The starting design is a nanobody that lies across the β-strands of U6 snRNA-associated Sm-like protein LSm5, meeting them with all three CDRs and part of its framework. The structures and binding effects described here all come from computational prediction, not from experiment.

Target sequence: MAASAISQTIGVGHVLPLEVVDKCIGNKVWIMMQGTSEFYGTLRGFDDYLNIVLDEVREYQDSGNGGKRMLVNTLDSMLLNGSHVCMIIPGDAPPPKGENEK

Starting nanobody: QVQLAESGGGLVQPGGSLRLSCSASGGIDGLIIEGWYRQAPGKQRELVASIWVNEGGKTNYADSVKGRFTISRDNVEKRVYLEMNNLKPEDTAVYYCNAAERRKSYWGQGTQVTVSS

Modelled complex:
């Protein structure tokens, strides 16, 4: 788990991944899931396993091959399984298409 | 349908304290997380704090309230509290209780908190 590995470096001025996520509480984030699912919403909370609840959620599908990001759903809230979270991106702007970091 | 009711708002001087309460009733078995939002005049509603229903009561706080506000939950009475200490004029807002299921959320009608010198 990325959080566990970074915890071993605490005390040398490094910012922990969970500490970075904590700074996003109440702010807009993009969550990139395994596969093609992408979620935009307000970060309500997360737990130690990086399960995430978002508010005012827009669900997108990445069409692949640098294709368009397609809005497929809107939801009041969404619980995302931490084991399938690939990337958390603070801010309103979506990640660039075809240039997403793996 | 989940129904939420807030209480405990009021007028307080800077540096003072208030305790907000929120009761939940109805079909509450599916609730995952509860919390407090606030909205000041002319501003967008913002998250203040959240508490997980079934994850050992894990809490999350907006940076602006860390160290001053404490969210807690009474699982027997199905009540969520927000203890607000060292209140500042910028905390003046209508405070809303919110509870969320996996794909839907519910709002209370709000309680006014005014911090004025």
């Amino acid at each position: 788990m990325a959080a566990s590995a970074i915890s071993q470096t605490i005390g040398v001025g490094h910012v922990l991944p969970l500490e970075v996520v904590d700074k996003c509480i109440g702010n807009k984030v993009w969550i990139m899931m395994q596969g093609t699912s992408e979620f935009y919403g307000t970060l309500r909370g997360f737990d130690d396993y990086l399960n995430i609840v978002l508010d005012e959620v827009r669900e997108y599908q990445d069409s692949g091959n640098g294709g368009k990001r397609m809005l497929v759903n809107t939801l009041d809230s969404m619980l995302l399984n931490g084991s399938h979270v690939c990337m958390i991106i603070p801010g309103d702007a979506p990640p660039p298409k075809g240039e997403n970091e793996k | 349908q989940v129904q939420l009711a807030e209480s405990g708002g009021g007028l307080v001087q800077p540096g003072g304290s208030l305790r907000l309460s929120c009761s939940a009733s109805g079909g509450i078995d599916g609730l995952i997380i509860e919390g407090w939002y606030r909205q000041a005049p002319g501003k967008q509603r913002e998250l203040v704090a959240s508490i997980w229903v079934n994850e050992g009561g894990k809490t999350n706080y907006a940076d602006s309230v860390k160290g001053r506000f404490t969210i807690s939950r009474d699982n027997v009475e199905k009540r969520v509290y927000l203890e607000m200490n060292n209140l500042k004029p910028e905390d003046t807002a209508v405070y809303y209780c919110n509870a969320a299921e996996r794909r839907k959320s519910y709002w209370g009608q709000g309680t006014q908190v005014t911090v004025s010198s």

Numbering is sequential along each chain and follows no antibody scheme. Binder I33, Y37, L47, S50 and N98 surround target R44, while binder W52 rests against target F46, N51, V53 and L79. CDR3 runs beside the target stretch from L75 to L79. Every mutation is in the binder and is made on the current lead, initially the starting design.

The first variant combines I33V in CDR1 with A100E, E101Y and R102F in CDR3, and is far inferior by the score. It has no reliable pose. In the starting design, I33 touches target R44 and V53, and the backbones of E101 and R102 hydrogen-bond to target S77 and L79. Either patch could be disturbed, so no single mutation can be blamed.

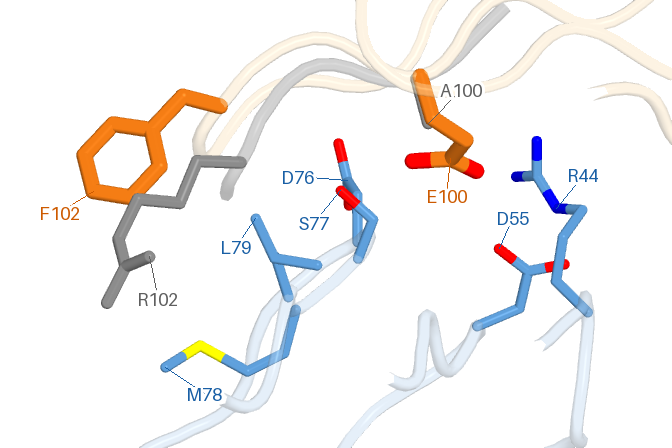
R102F and A100E are laid onto the earlier pose near target R44, S77 and L79, with old side chains gray, new ones orange and target residues blue. Here and below, any dashes link polar atoms that lie close in one sampled model; the text counts only contacts that most of the models share.

Together, I32S, S50P, E55Y and S105T are also far inferior, and the binder cannot be placed with confidence. E55Y removes a negative charge near target D47, but I32 had covered target L79 and S50 had bonded to the backbone of target R44. Proline cannot donate that hydrogen bond, which may contribute.

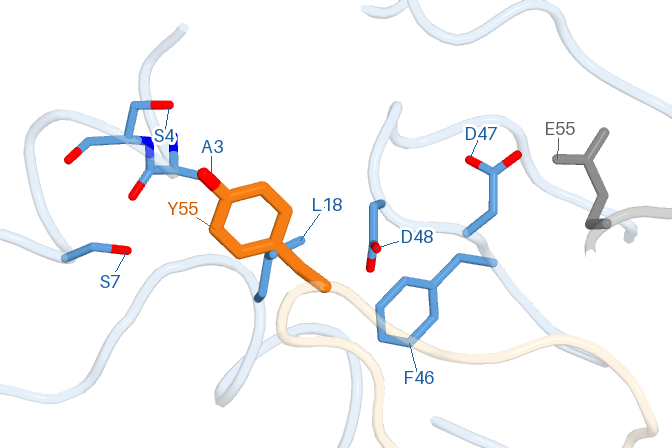
E55Y is overlaid on the earlier pose beside target F46, D47 and D48.

R103T, in CDR3, is superior by the score and becomes the current lead. Threonine keeps the arginine's contact with target L75, and its backbone now pairs with those of target D76 and S77. Binder N98 also engages target R44 more fully. A β-branched residue favors an extended chain, which plausibly helps CDR3 align with the target strand.

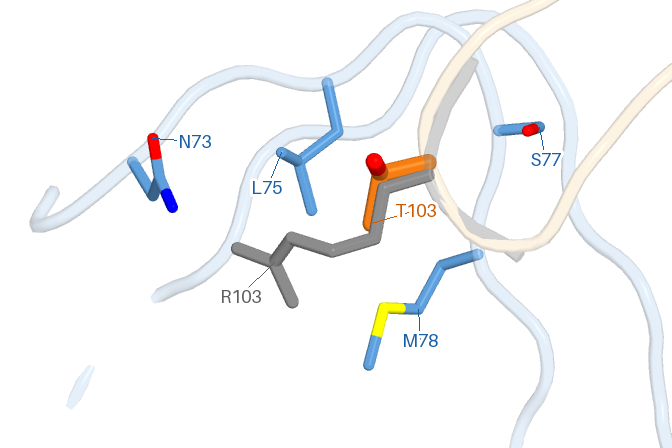
R103T is shown with target L75, S77 and M78.

Next door, R102I is inferior to the current lead. The arginine lies against target L79, whereas isoleucine gives up that contact and makes backbone hydrogen bonds to target S77 and M78. The lost side-chain packing may be worth more than the new bonds.

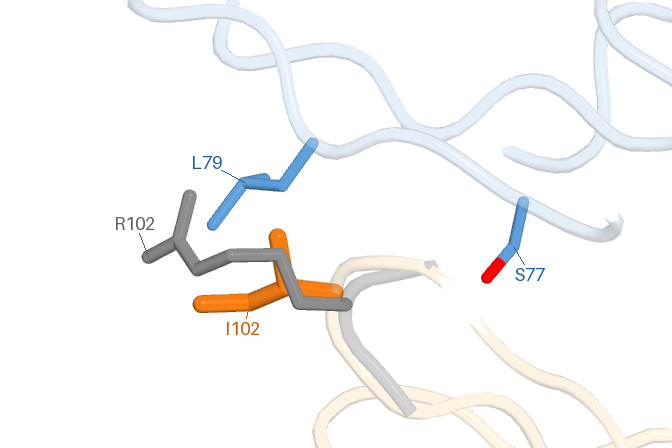
R102I appears beside target S77 and L79.

G35E, in CDR1, is inferior by a wide margin and yields no dependable pose. The glycine only grazes target R44. Although an acid near an arginine looks attractive, there may be no room for a glutamate among the binder residues already gathered there.

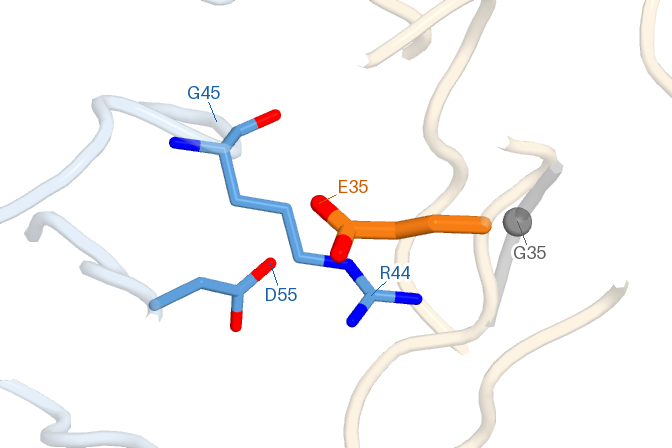
G35E is laid onto the earlier pose near target R44, G45 and D55.

With I33S, also in CDR1, the design is superior by the score, and the mutation is carried forward. Isoleucine offered only nonpolar contact to target R44 and V53. Serine stays against the arginine and adds a hydrogen bond to it, while binder I32 takes up contact with target V53. A small polar side chain seems to suit this charged neighbor better.

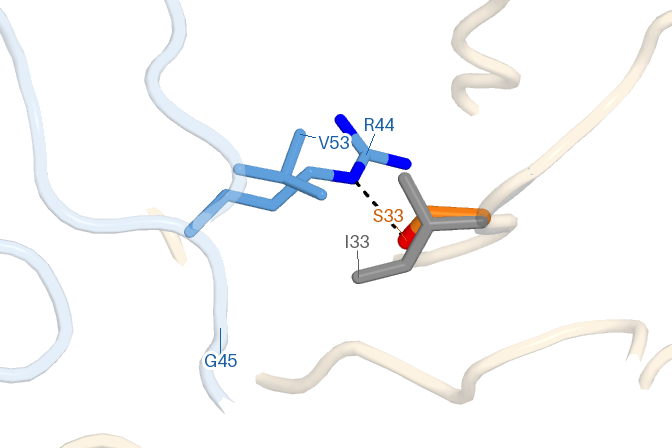
I33S is shown with target R44, G45 and V53.

The variant carrying S33P, S50Q, E101R and R102Y is far inferior. Its placement is uncertain, so only the old contacts offer clues. It replaces both serines that hydrogen-bond to target R44, along with CDR3 residues that meet target S77, M78 and L79. The individual effects cannot be separated.

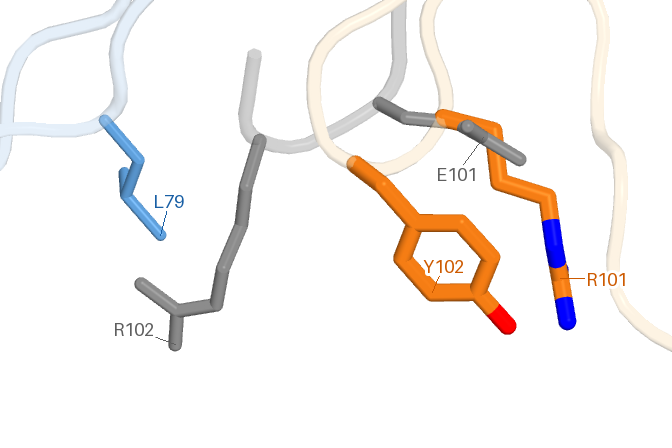
R102Y and E101R are overlaid on the earlier pose near target L79.

I32T proves far inferior by the score. The CDR1 isoleucine covers target V53 and L79, but threonine leaves both and merely brushes target R44. The pose shifts, and binder S50 and W52 lose contacts too. This suggests that the hydrophobic contact at position 32 helps hold the whole nanobody in register.

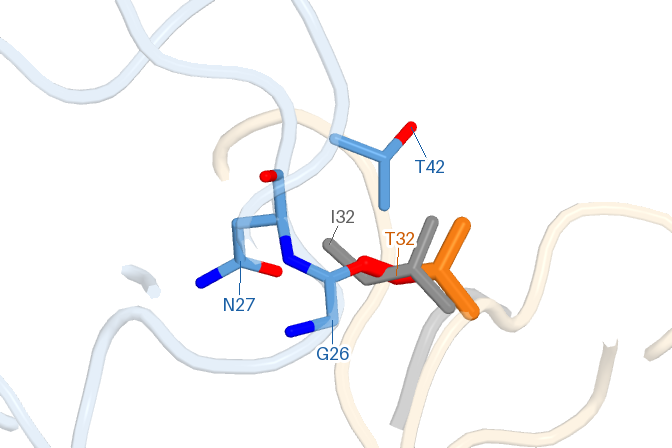
I32T is shown near target G26, N27 and T42, with the old binder laid onto the new pose.

Combining I28T, W52F, V53A and E101G gives a superior variant, and all four mutations pass into the current lead. In CDR2, phenylalanine keeps the tryptophan's packing with target F46, D47 and V53 and adds target G45, while losing target N51, L79 and a hydrogen bond to the F46 backbone. G101 retains the backbone bond to target S77, and binder positions 28 and 53 make no consistent contact before or after. The gain belongs to the set as a whole.

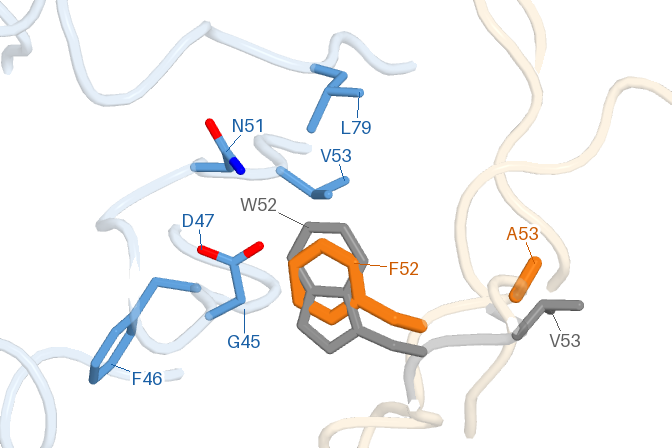
Binder W52F and V53A are shown with target G45, F46, D47 and V53.

E34Y leaves the score essentially level and is not kept. Both glutamate and tyrosine at this CDR1 position scarcely reach target R44. Binder S33 gains a backbone hydrogen bond to that arginine, with no evident benefit.

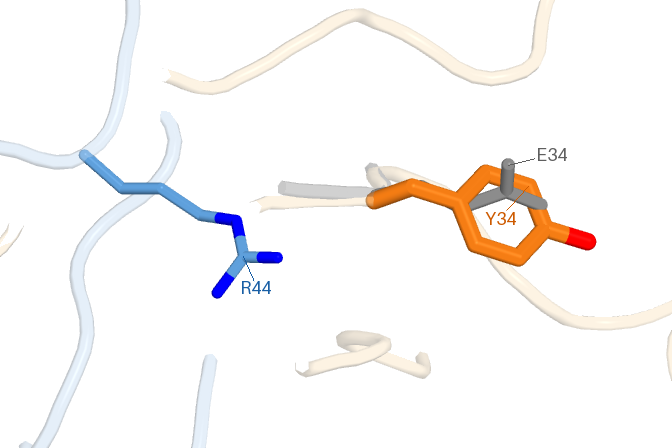
E34Y appears with target R44.

F52Y is far inferior by the score. The ring still sits on target G45, F46 and V53, loses target D47, and gains hydrogen bonds to the backbones of target F46 and N51. Burying a hydroxyl may cost more than those bonds repay, but the contacts do not explain so large a drop.

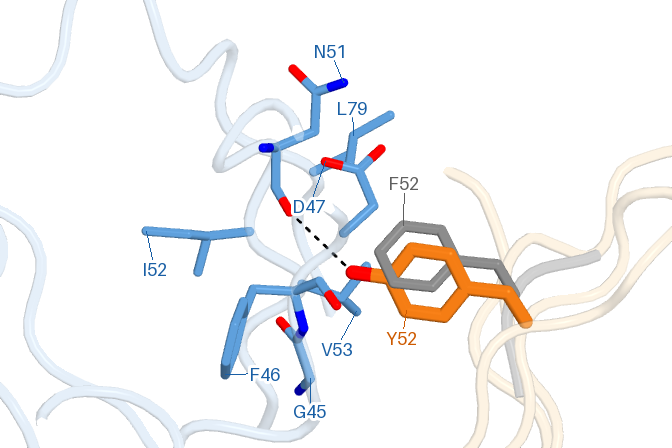
F52Y is shown among target G45, F46, D47, N51 and V53.

K104R, in CDR3, is about equal to the current lead, which stays in place. Either residue bonds to target S77 through its backbone, so exchanging one long basic side chain for another apparently matters little.

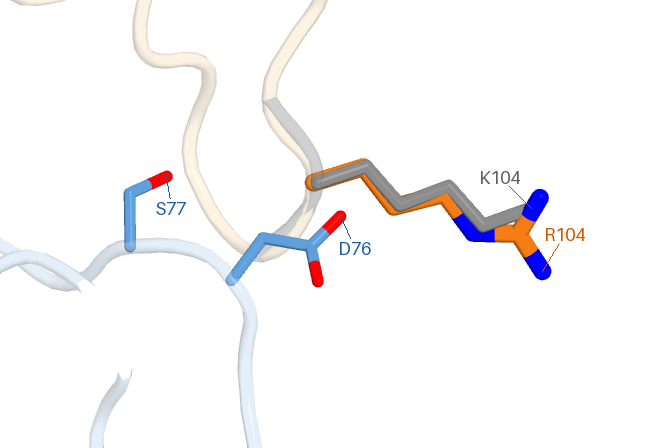
K104R is drawn beside target D76 and S77.

E34L makes no appreciable difference to the score and is not adopted. Leucine has the same marginal contact with target R44 as glutamate. With acidic, aromatic and aliphatic residues faring alike, this side chain seems to contribute little to the interface.

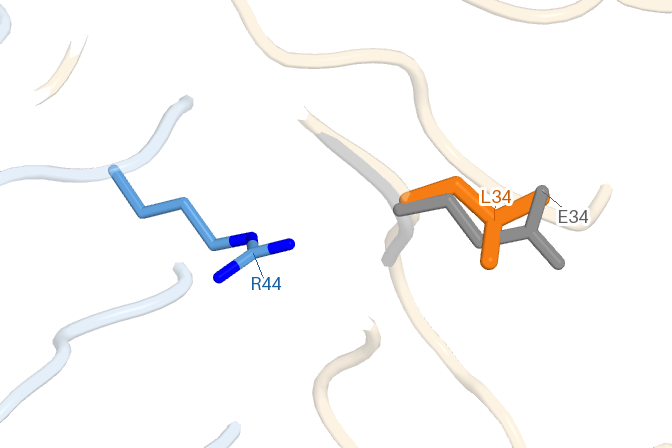
E34L is shown near target R44.

By the score, G101R is far inferior, and no trustworthy pose emerges. The CDR3 glycine bonds to target S77 through its backbone. Glutamate made the same bond in earlier designs, so glycine is not essential for it. Arginine's greater reach or positive charge may be the difficulty.

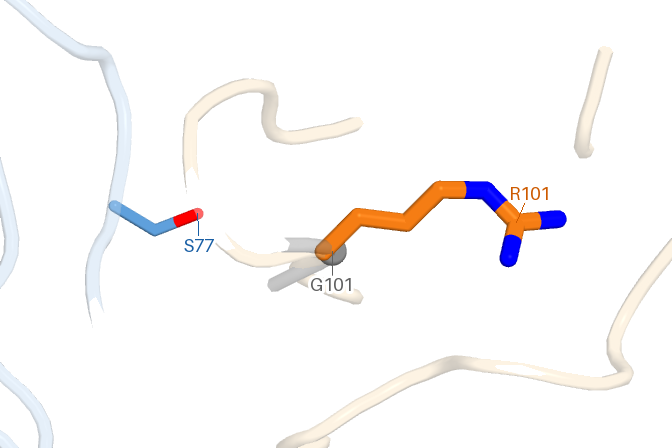
G101R is laid onto the earlier pose beside target S77.

T103G is inferior to the current lead. Glycine keeps the backbone pairing with target D76 but loses that with target S77, as well as the contact with target L75. Binder G101 also lets go of target S77, and binder A100 of target R44. Despite new contacts elsewhere, a more flexible backbone probably loosens this part of CDR3.

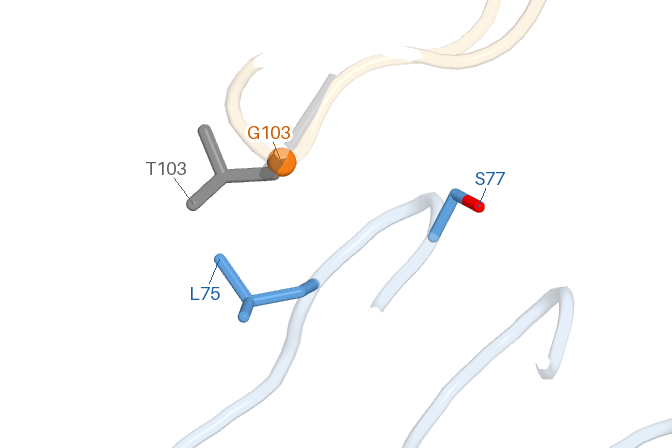
T103G appears with target L75 and S77.

Changing CDR3 with N98P, A100L, G101E and S105H produces a far inferior variant whose pose is unresolved. In the current lead, N98 and A100 engage target R44, and the backbones of G101 and S105 bond to target S77 and D76. Proline would remove the asparagine's hydrogen-bonding side chain and leucine might crowd the arginine, but neither is tested alone.

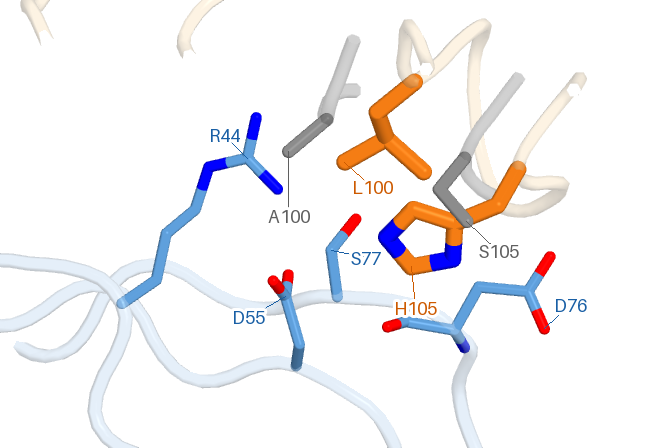
A100L and S105H are overlaid on the earlier pose near target R44, D76 and S77.

F52S is inferior by the score. Serine makes no lasting contact where the phenyl ring covered target G45, F46, D47 and V53, and the lost packing is the likely cause. Even so, vacating this patch costs less than placing tyrosine on it.

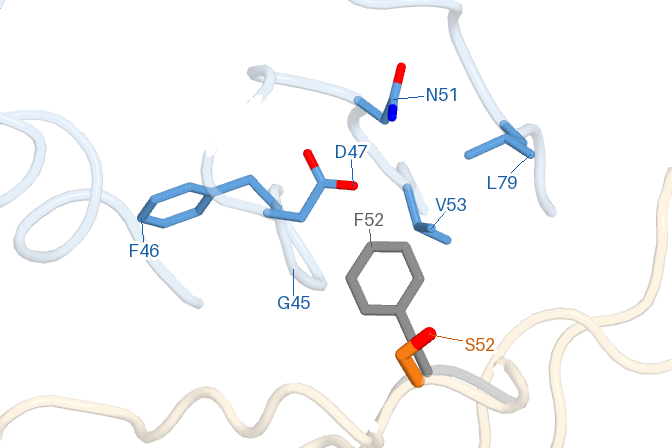
F52S is shown with target G45, F46, D47 and V53.

T103S is roughly tied with the current lead, so threonine stays. Serine loses the contact with target L75 yet preserves the backbone pairing with target D76 and S77. Set beside arginine, which touches target L75 without that pairing, and glycine, which keeps only part of the pairing, this points to the backbone bonds as the important feature. It also suggests that β-branching is dispensable.

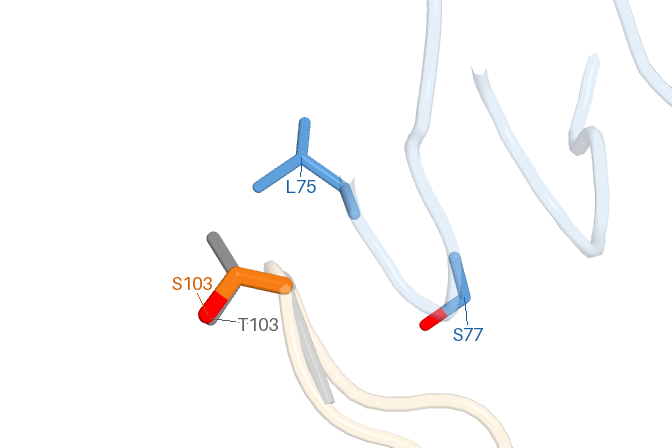
T103S is drawn with target L75 and S77.

A variant with S50I, F52L, A100L and S105A is far inferior by the score and has no well-defined pose. Small S50 and A100 both sit against target R44, so larger hydrophobic residues may obstruct it. The aromatic ring at binder position 52 disappears at the same time, leaving the cause open.

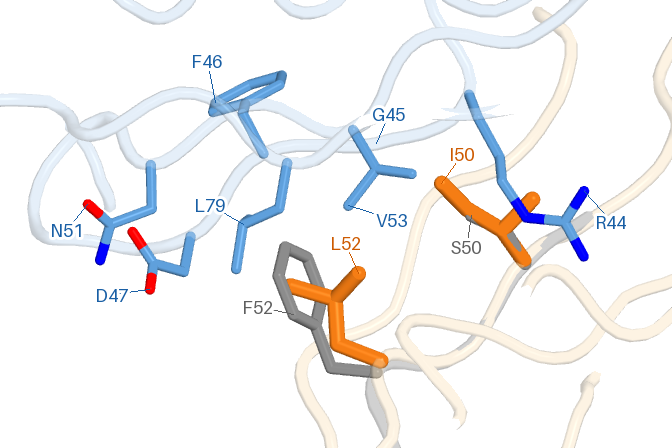
F52L and S50I are laid onto the earlier pose near target R44, F46 and V53.

The best design overall carries I28T, I33S, W52F, V53A, E101G and R103T. It is far superior to the starting design by the score, and its interface is predicted with confidence.

Final nanobody: QVQLAESGGGLVQPGGSLRLSCSASGGTDGLISEGWYRQAPGKQRELVASIFANEGGKTNYADSVKGRFTISRDNVEKRVYLEMNNLKPEDTAVYYCNAAGRTKSYWGQGTQVTVSS

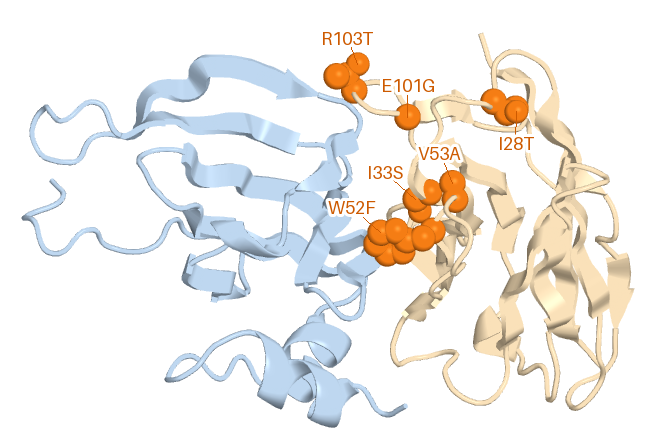
The whole final complex is shown with the target pale blue, the binder pale orange and the side chains that differ from the start as orange spheres.

For this target, the predictions favor a binder that surrounds target R44 with compact residues: hydrogen-bonding S33, S50 and N98, with A100 and G35 nearby. They also favor hydrophobic cover beside it, with isoleucine at binder position 32 over target V53 and L79, and phenylalanine at position 52 over target G45, F46, D47 and V53. CDR3 does best when its backbone pairs with target D76 and S77, which threonine or serine at position 103 supports. Framework Y37, L47, N60 and K66 add further modelled contacts, though none is varied here.

Binder position 34 tolerates quite different side chains, and position 104 accepts lysine or arginine. The predictions argue against threonine at 32, glutamate at 35, tyrosine or serine at 52, arginine at 101, isoleucine at 102 and glycine at 103. Prolines and bulkier residues at the binder positions that grip target R44 also look unfavorable, although that evidence comes only from combined mutations.